# A minibinder on the C-terminal domain of a gp17-like terminase large subunit

The binder covers an exposed strand edge, the faces of two neighbouring helices and a patch by the target's N-terminus. The target is a bacterial protein containing a terminase large subunit gp17-like C-terminal domain.

Target sequence: MIEQHWPRIAGLHCQADGGIAAVWLAHDKDADCVHLYDSCLFRREVLAVVADGIKARGGWVPIAWAPGGKDIVERLLERGLNTLTEPAKDSPALAEAASLEIWERMRSGRFKAARQLTEWLDEFQAFGRREGQVPLDGYPLMSATRHAASMLSWAMRKADRGRRNYPETAIV

Starting binder: MKKKEDDEFIFIGAVMVMGFIAKIRRGEKVTKEQAKEFLDILERHSEEFDPEEVEEYREILKRALRR

Here is the predicted structure of the unmutated complex.
């Protein structure tokens, strides 16, 4: 169960073939545990359907994204979604660093996923069987997860919805 | 994968351990570094696993470390 006071952030990844992946994270700050509570893979859907699908999961939730998705993200912003102003940094080196942080959470009991998200779990297992550097494409749910996790400090509590987005570390 | 069936969320570390065990059972090559990492996860979070499976997985991982 996701607590109402846990800050939430979504991640969005746009594939070249027109596929769009989204994941939703809630951050239990007391345990420092990330809960991946929803995911969705939109296969060549019209943008209005994608926007409605995201809104159904909370249109107020900040959306992390990567530069390759800028055109889609701008159109989603026009439709009222809470896309973050700046993209996640996602060069190969930064993708490796972000992946190592997620891996550490997974090793230490600080990353959980909802049991029913079988598509995400299947992709995770396939992703784990690969060798070499973190791929920037081919695993859209994993990429969406990385974008959200790398910008976890931008997560927003439901009580704060409608306020301007800014990272937690910018609040002193 | 045998887990507490009433939990809404899965500890992803357990999924990783179970996937690694399956890799060993298929006869795929693994490294001692990987086996050490997954044994550490199993021991630190053994409550996330079925108690009977913990003993089995521990022995499989320890064998991989000794190869």
């Amino acid at each position: 169960m996701i607590e109402q006071h846990w800050p939430r952030i979504a991640g969005l990844h746009c594939q070249a073939d027109g596929g769009i992946a989204a994941v939703w994270l809630a951050h239990d700050k007391d345990a420092d545990c990330v809960h991946l509570y929803d995911s969705c893979l939109f296969r060549r859907e019209v943008l209005a359907v994608v926007a409605d699908g995201i809104k159904a999961r909370g249109g107020w939730v900040p959306i992390a994204w990567a530069p390759g998705g800028k055109d889609i993200v701008e159109r989603l912003l026009e439709r009222g979604l809470n896309t973050l102003t700046e993209p996640a940094k996602d060069s190969p080196a930064l993708a490796e660093a972000a992946s190592l942080e997620i891996w550490e959470r997974m090793r230490s009991g600080r990353f959980k996923a909802a049991r029913q998200l079988t598509e995400w779990l299947d992709e995770f297992q396939a992703f784990g069987r690969r060798e070499g550097q973190v791929p920037l494409d081919g695993y859209p749910l994993m990429s969406a997860t990385r974008h959200a996790a790398s910008m976890l400090s931008w997560a927003m509590r439901k009580a704060d919805r409608g306020r301007r987005n800014y990272p937690e570390t910018a609040i002193v | 994968m045998k887990k507490k069936e009433d939990d809404e969320f899965i500890f992803i570390g357990a999924v990783m351990v179970m996937g690694f065990i399956a890799k060993i059972r298929r006869g795929e090559k693994v490294t001692k570094e990987q086996a050490k990492e997954f044994l550490d996860i199993l021991e630190r979070h053994s409550e996330e696993f079925d108690p009977e499976e913990v003993e089995e997985y521990r022995e499989i991982l320890k064998r991989a470390l000794r190869r």

Binder E8, I10 and I12 form backbone hydrogen bonds with target R115, A113 and F111, while binder F9 lies among target I2, H35 and Y37. The binder's first helix meets target W103, M106, W120 and F124, and its second crosses target R107. Every structure and every verdict on binding here is computed, not measured.

## The strand and the helices beside it

With I12V+G19M, the binder is predicted to bind better than the starting design. Binder V12 keeps the backbone bond to target F111 and most of the isoleucine's packing, giving up A113. Where glycine makes no lasting contact, M19 reaches target F124, Q125 and G128. The added burial plausibly helps, though the two mutations are not tested apart. This mutant becomes the working design.

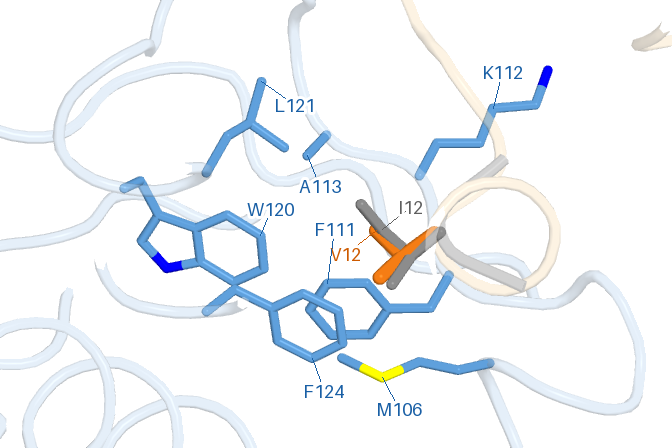
I12V beside target M106, F111, W120 and F124, with the old side chain gray, the new one orange and target residues blue. These views use one predicted model apiece and draw its polar contacts as dashes; some don't hold up in repeat predictions, and the text doesn't count them.

The modelled interface after F11Y+E37V is more stable. Binder Y11, with its added hydroxyl, hydrogen bonds to the backbone of target M106, R107 and G109. Binder V37 exchanges the glutamate's salt bridge to target R107 for nonpolar contact with W103. Either change could account for the gain, and both are carried forward.

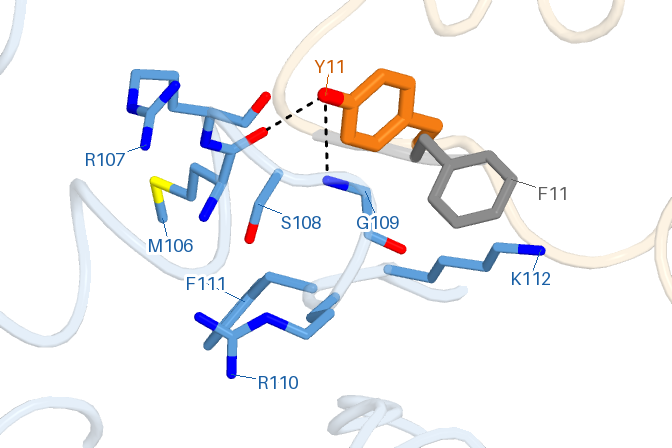
F11Y beside target M106, R107, G109 and K112.

Predicted binding, given M16L+E48L, drops sharply. Binder L16 touches target W103, M106 and F124 as methionine does, but L48 cannot keep the glutamate's salt bridge to target K112. Binder Y11 also loses its bonds to target M106 and R107. The missing charge or the fit of a branched side chain may be responsible. The working design stays as it is.

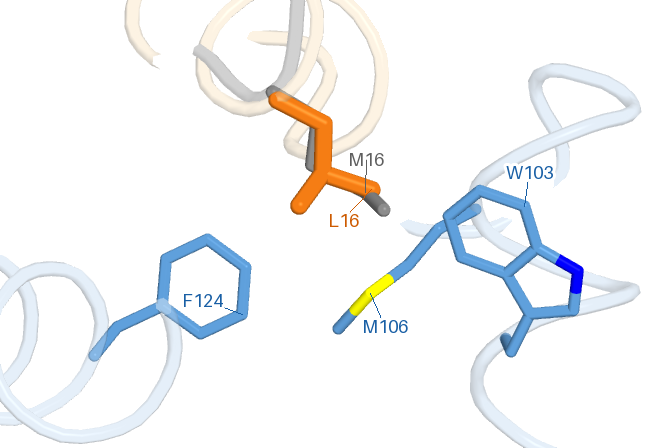
M16L among target W103, M106 and F124.

Due to F9Y+V15F, the predicted interaction is badly undermined. Binder Y9 keeps the phenylalanine's contacts except target M1. On the first helix, F15 trades target Q125 for L121, and nearby binder M19 loses target G128. This suggests that the larger ring at position 15 disturbs how the helix sits, although the pair alone cannot establish that. Neither mutation is kept.

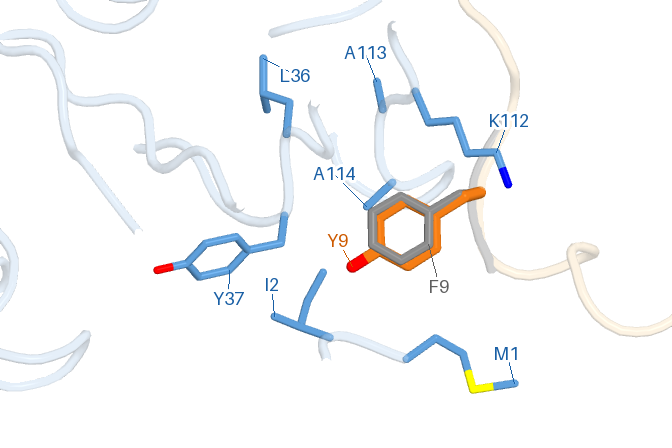
F9Y among target M1, I2, Y37 and K112.

D6E+I10L renders the binder less sticky toward the target in the prediction. Binder loop position 6 has no stable contact with either acid. On the strand, L10 retains the backbone bond to target A113 and the packing against R115, and adds L121. These contacts do not explain the loss, and the mutant is set aside.

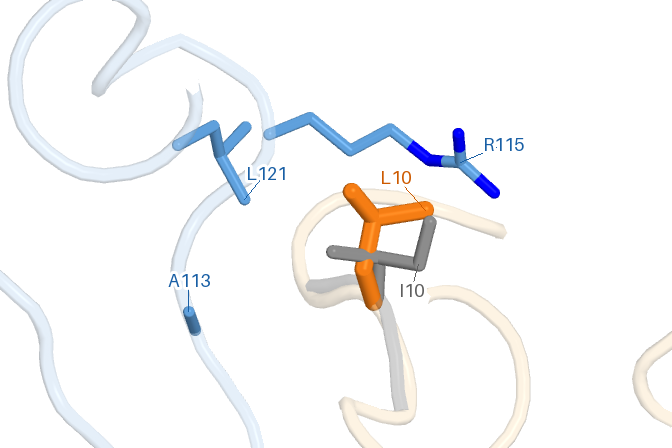
I10L beside target A113, R115 and L121.

## The leading loop and the helix faces

The next mutant is E8P+H45F, and its computed hold on the target is tighter. Binder P8 keeps the backbone bond to target R115 and may stiffen the approach to the strand. On the second helix, F45 lies against target R107 and G109, where histidine touches S108. Binder D7 gains a salt bridge to target K112, and binder R44 bonds to the backbone of target R107, while binder Y11 loses its bonds to target M106 and R107. Both mutations join the working design.

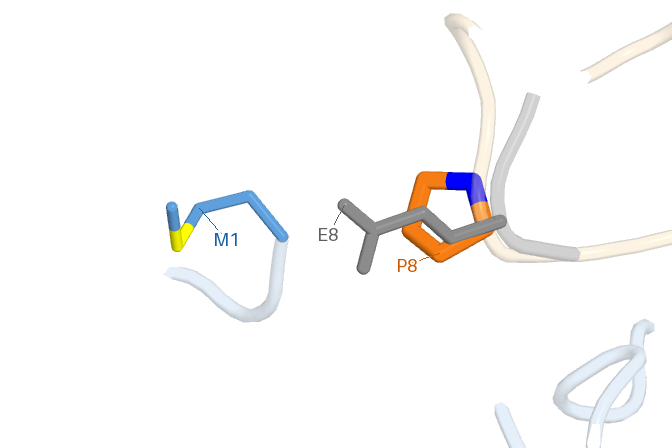
E8P next to target M1.

If K4N+M16A were made, binding would be expected to stay about the same. Binder position 4 only grazes target R115 either way. A16 keeps target W103 but no longer reaches M106 or F124. Binder F38 and I41 now meet target W103, and binder V12 meets target A113, which may compensate for the shorter side chain. The working design is unchanged.

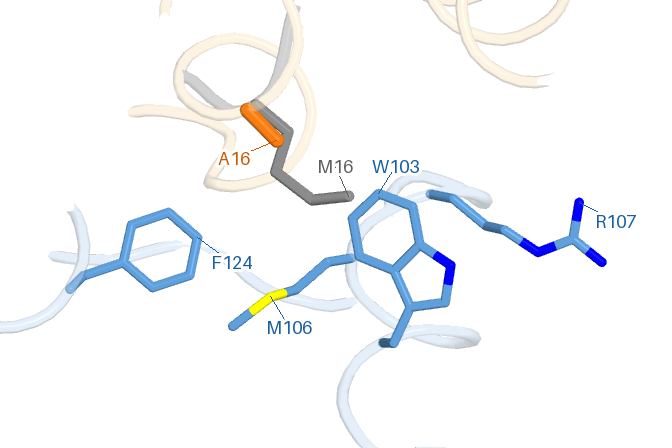
M16A facing target W103, M106 and F124.

After K4M+G13L, the predicted interface is far less stable. The mutant cannot be placed reliably on the target, so its contacts are unknown. In the working design, binder K4 is peripheral and G13, on the first helix, just brushes target M106. A leucine may find no room where the glycine sits. Neither mutation is kept.

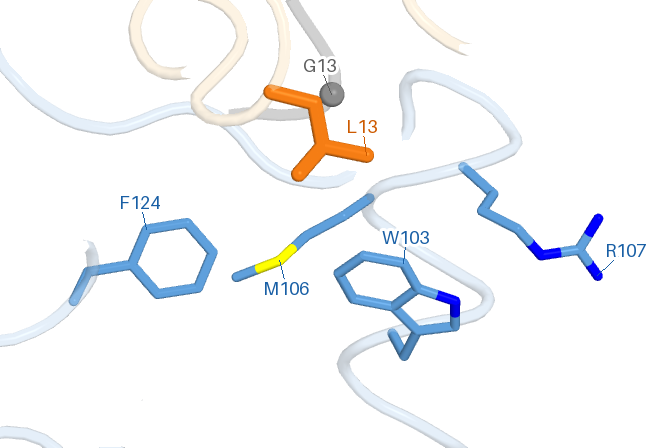
G13L near target W103, M106, R107 and F124.

With P8L+V12R, computed binding falls steeply, and again no dependable bound arrangement emerges. Binder V12 normally sits among target M106, F111, W120 and F124, a nonpolar pocket where a long, charged arginine would probably be costly to bury. Losing the binder's loop proline may also contribute. The mutant is dropped.

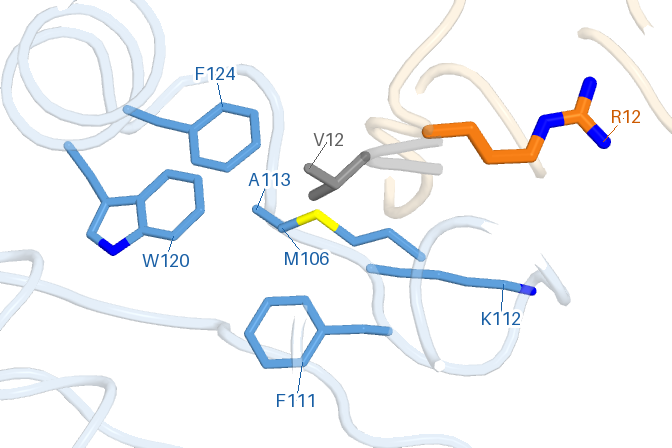
V12R at target M106, F111, W120 and F124.

## The strand edge and the first helix

The modelled interaction is essentially undisturbed by K4N+F9Y. Binder N4 loses a marginal touch on target R115. Y9 gives up target M1 but still covers I2, H35, Y37 and K112 through A114, as a ring of similar shape might. Tyrosine therefore seems tolerated, which points to V15F as the likelier problem in F9Y+V15F. The working design retains K4 and F9.

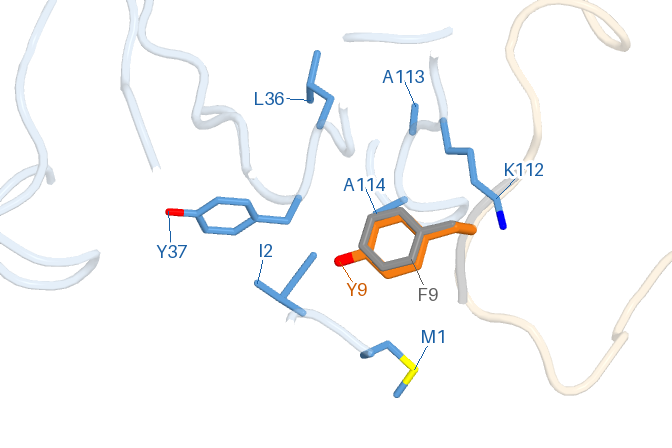
F9Y beside target I2, Y37, A113 and A114.

D7E+V15I leaves the binder, as modelled, about as sticky as before. Binder E7 keeps the backbone bond to target R115 but loses the salt bridge to K112, suggesting that this bridge is dispensable. I15 rests on target Q125 and F124 just as valine does, so a slightly larger aliphatic group appears to fit. Neither mutation is adopted.

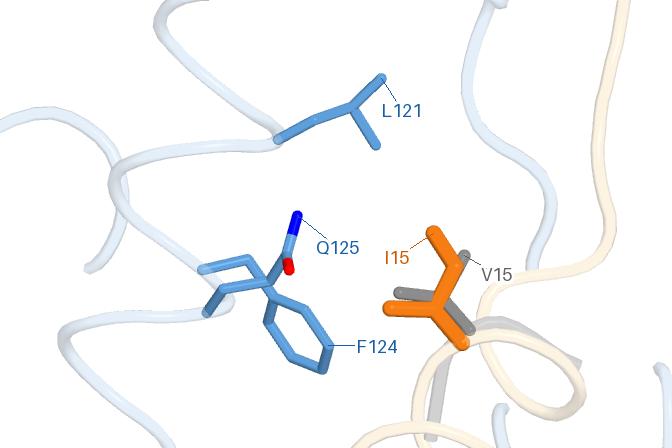
V15I against target L121, F124 and Q125.

## The surface around target M106 and G109

For P8E+F45Y, the predicted hold on the target is looser. Binder E8 adds a hydrogen bond to the backbone of target M1, while binder D7 loses its bridge to target K112. Y45 bonds to the backbone of target M106 and G109 but stops packing against R107. New hydrogen bonds must repay the cost of shedding water, and these may not. The working design keeps P8 and F45.

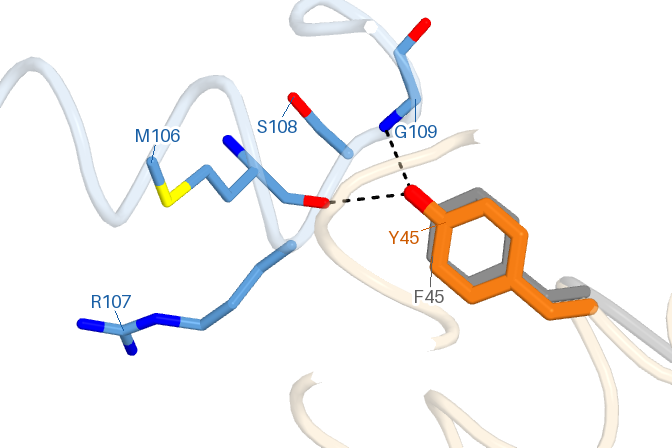
F45Y beside target M106, R107, S108 and G109.

If M16F+F45Y were made, binding would be expected to suffer greatly. Binder Y45 again exchanges packing on target R107 for backbone hydrogen bonds. F16 touches the same target W103, M106 and F124 as methionine. The loss is larger than with P8E+F45Y, hinting that a rigid ring fits poorly at binder position 16, though the contacts do not show why. Both mutations are discarded.

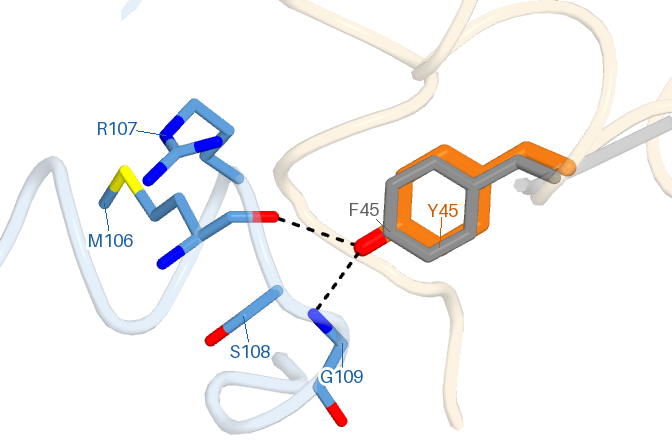
F45Y along the target stretch from M106 to G109.

## The strand's side chains and the nonpolar pocket

The computed interface after K4N+I10L is about as stable as before. Binder N4 still skims target R115, and L10 again adds target L121 while keeping the strand pairing. The earlier loss with D6E+I10L may thus reflect D6E or the different background more than leucine itself. The working design stands.

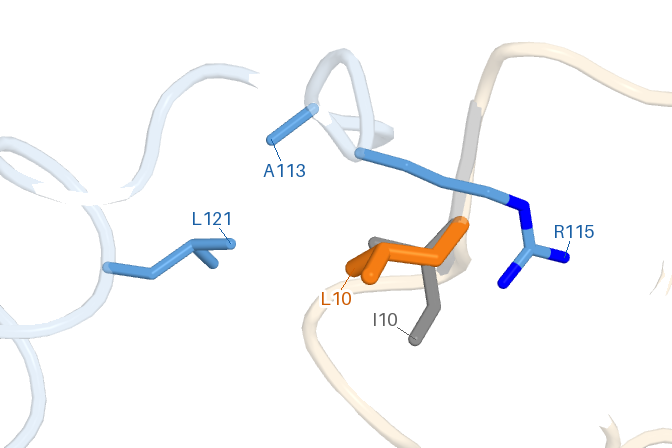
I10L with target A113, R115 and L121.

Given K4A+Y11W, predicted binding stays level. Binder position 4 remains at the fringe. W11 keeps the tyrosine's contacts with target G109 and K112 and extends to C33 and F111, while binder P8 picks up target M1. There seems to be room for a larger ring, but the extra contact brings no clear benefit, and the mutant is not kept.

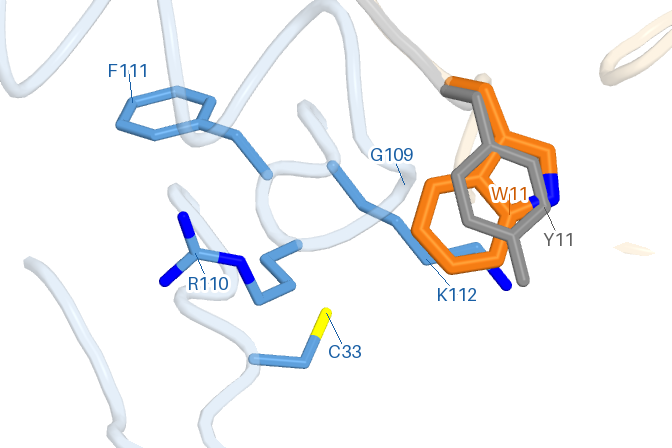
Y11W beside target C33, G109, F111 and K112.

G13D+M16F severely undermines the modelled interaction, leaving no trustworthy placement of the binder. Both positions lie on its first helix, facing target M106 in the working design. Aspartate would bring bulk and charge to a largely nonpolar surface, and phenylalanine could crowd it further. This reading agrees with the earlier mutants containing G13L or M16F, but isolates neither position. Neither mutation goes forward.

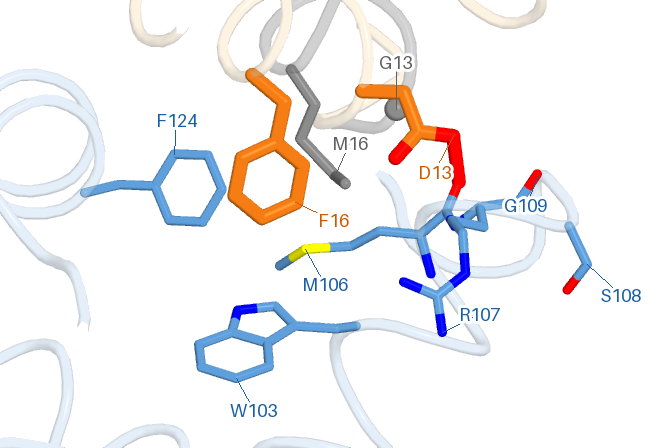
M16F and G13D near target W103, M106, R107 and F124.

K4R+P8R is predicted to make the binder neither more nor less sticky. Binder R4 finds no lasting partner. R8 preserves the backbone bond to target R115 and adds a bond to the backbone of Y37, while binder D7 loses its bridge to target K112. Gain and loss may roughly cancel, and the working design is retained.

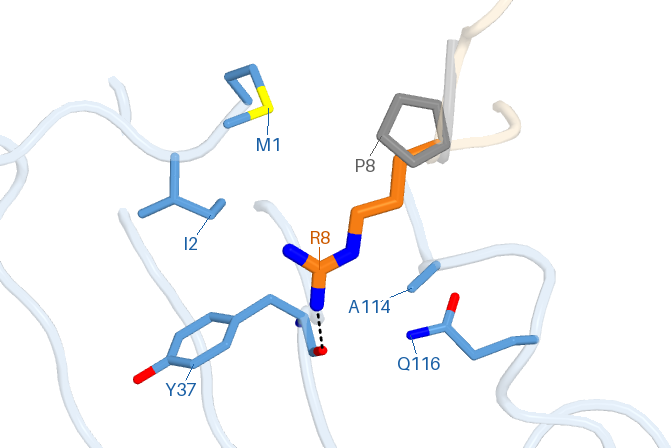
P8R near target M1, I2 and Y37.

With V12A+M19R, the computed hold on the target is looser. Binder A12 keeps its backbone bond to target F111 but falls short of W120 and K112. R19 hydrogen bonds to the backbone of target F124 and F127, losing the methionine's packing on F124 and G128. Both mutations reduce nonpolar contact, a plausible cause of the decline, and neither is kept.

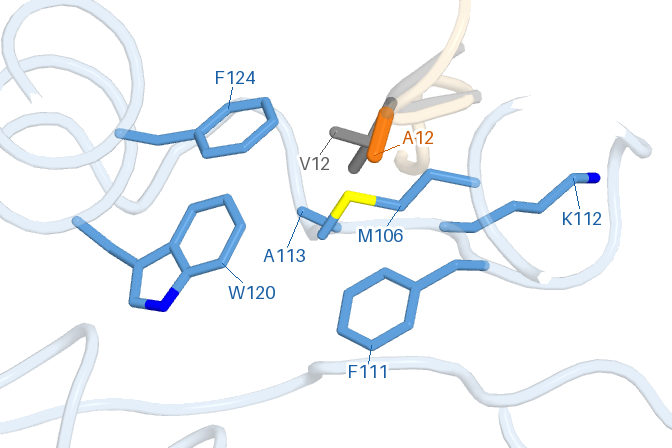
V12A among target M106, F111, W120 and F124.

## The whole interface

The best design overall carries E8P+F11Y+I12V+G19M+E37V+H45F. It is predicted to bind far better than the start, and its interface is modelled with confidence.

Final binder: MKKKEDDPFIYVGAVMVMMFIAKIRRGEKVTKEQAKVFLDILERFSEEFDPEEVEEYREILKRALRR

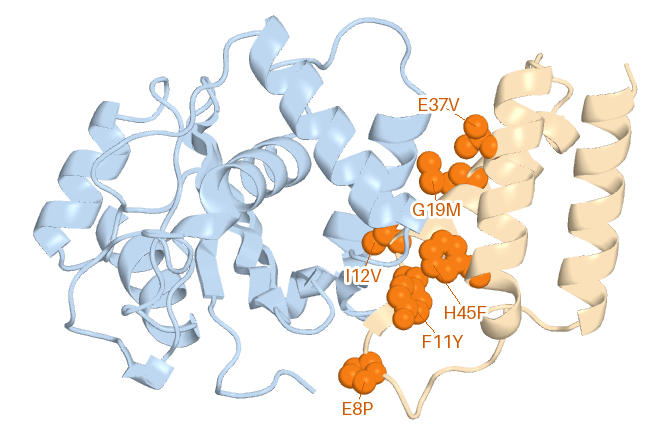
The final complex, with the target pale blue, the binder pale orange and side chains that differ from the start as orange spheres.

The predictions favor a binder whose backbone at positions 8, 10 and 12 pairs with target R115, A113 and F111. Along this stretch, phenylalanine or tyrosine suits binder position 9, and tyrosine or tryptophan suits position 11. Proline at 8 belongs to a favorable pair, though arginine is tolerated, and position 4 seems to matter little.

On the binder's first helix, they favor valine at 12 for the pocket lined by target M106, F111, W120 and F124, with glycine at 13, valine or isoleucine at 15, and methionine at 19. Binder position 16 accepts methionine or alanine. On the second helix, the favored design sets valine at 37 against target W103 and phenylalanine at 45 against target R107 and G109, and retains binder E48.

Because the mutations come in pairs, the warnings are inferences. The predictions argue against bulk or charge at binder position 13, arginine or alanine at 12, phenylalanine at 15 or 16, arginine at 19, tyrosine at 45, and the pair M16L+E48L. Overall, they favor intact strand pairing flanked by nonpolar side chains of fitting size, and do not reward giving up that packing for extra hydrogen bonds.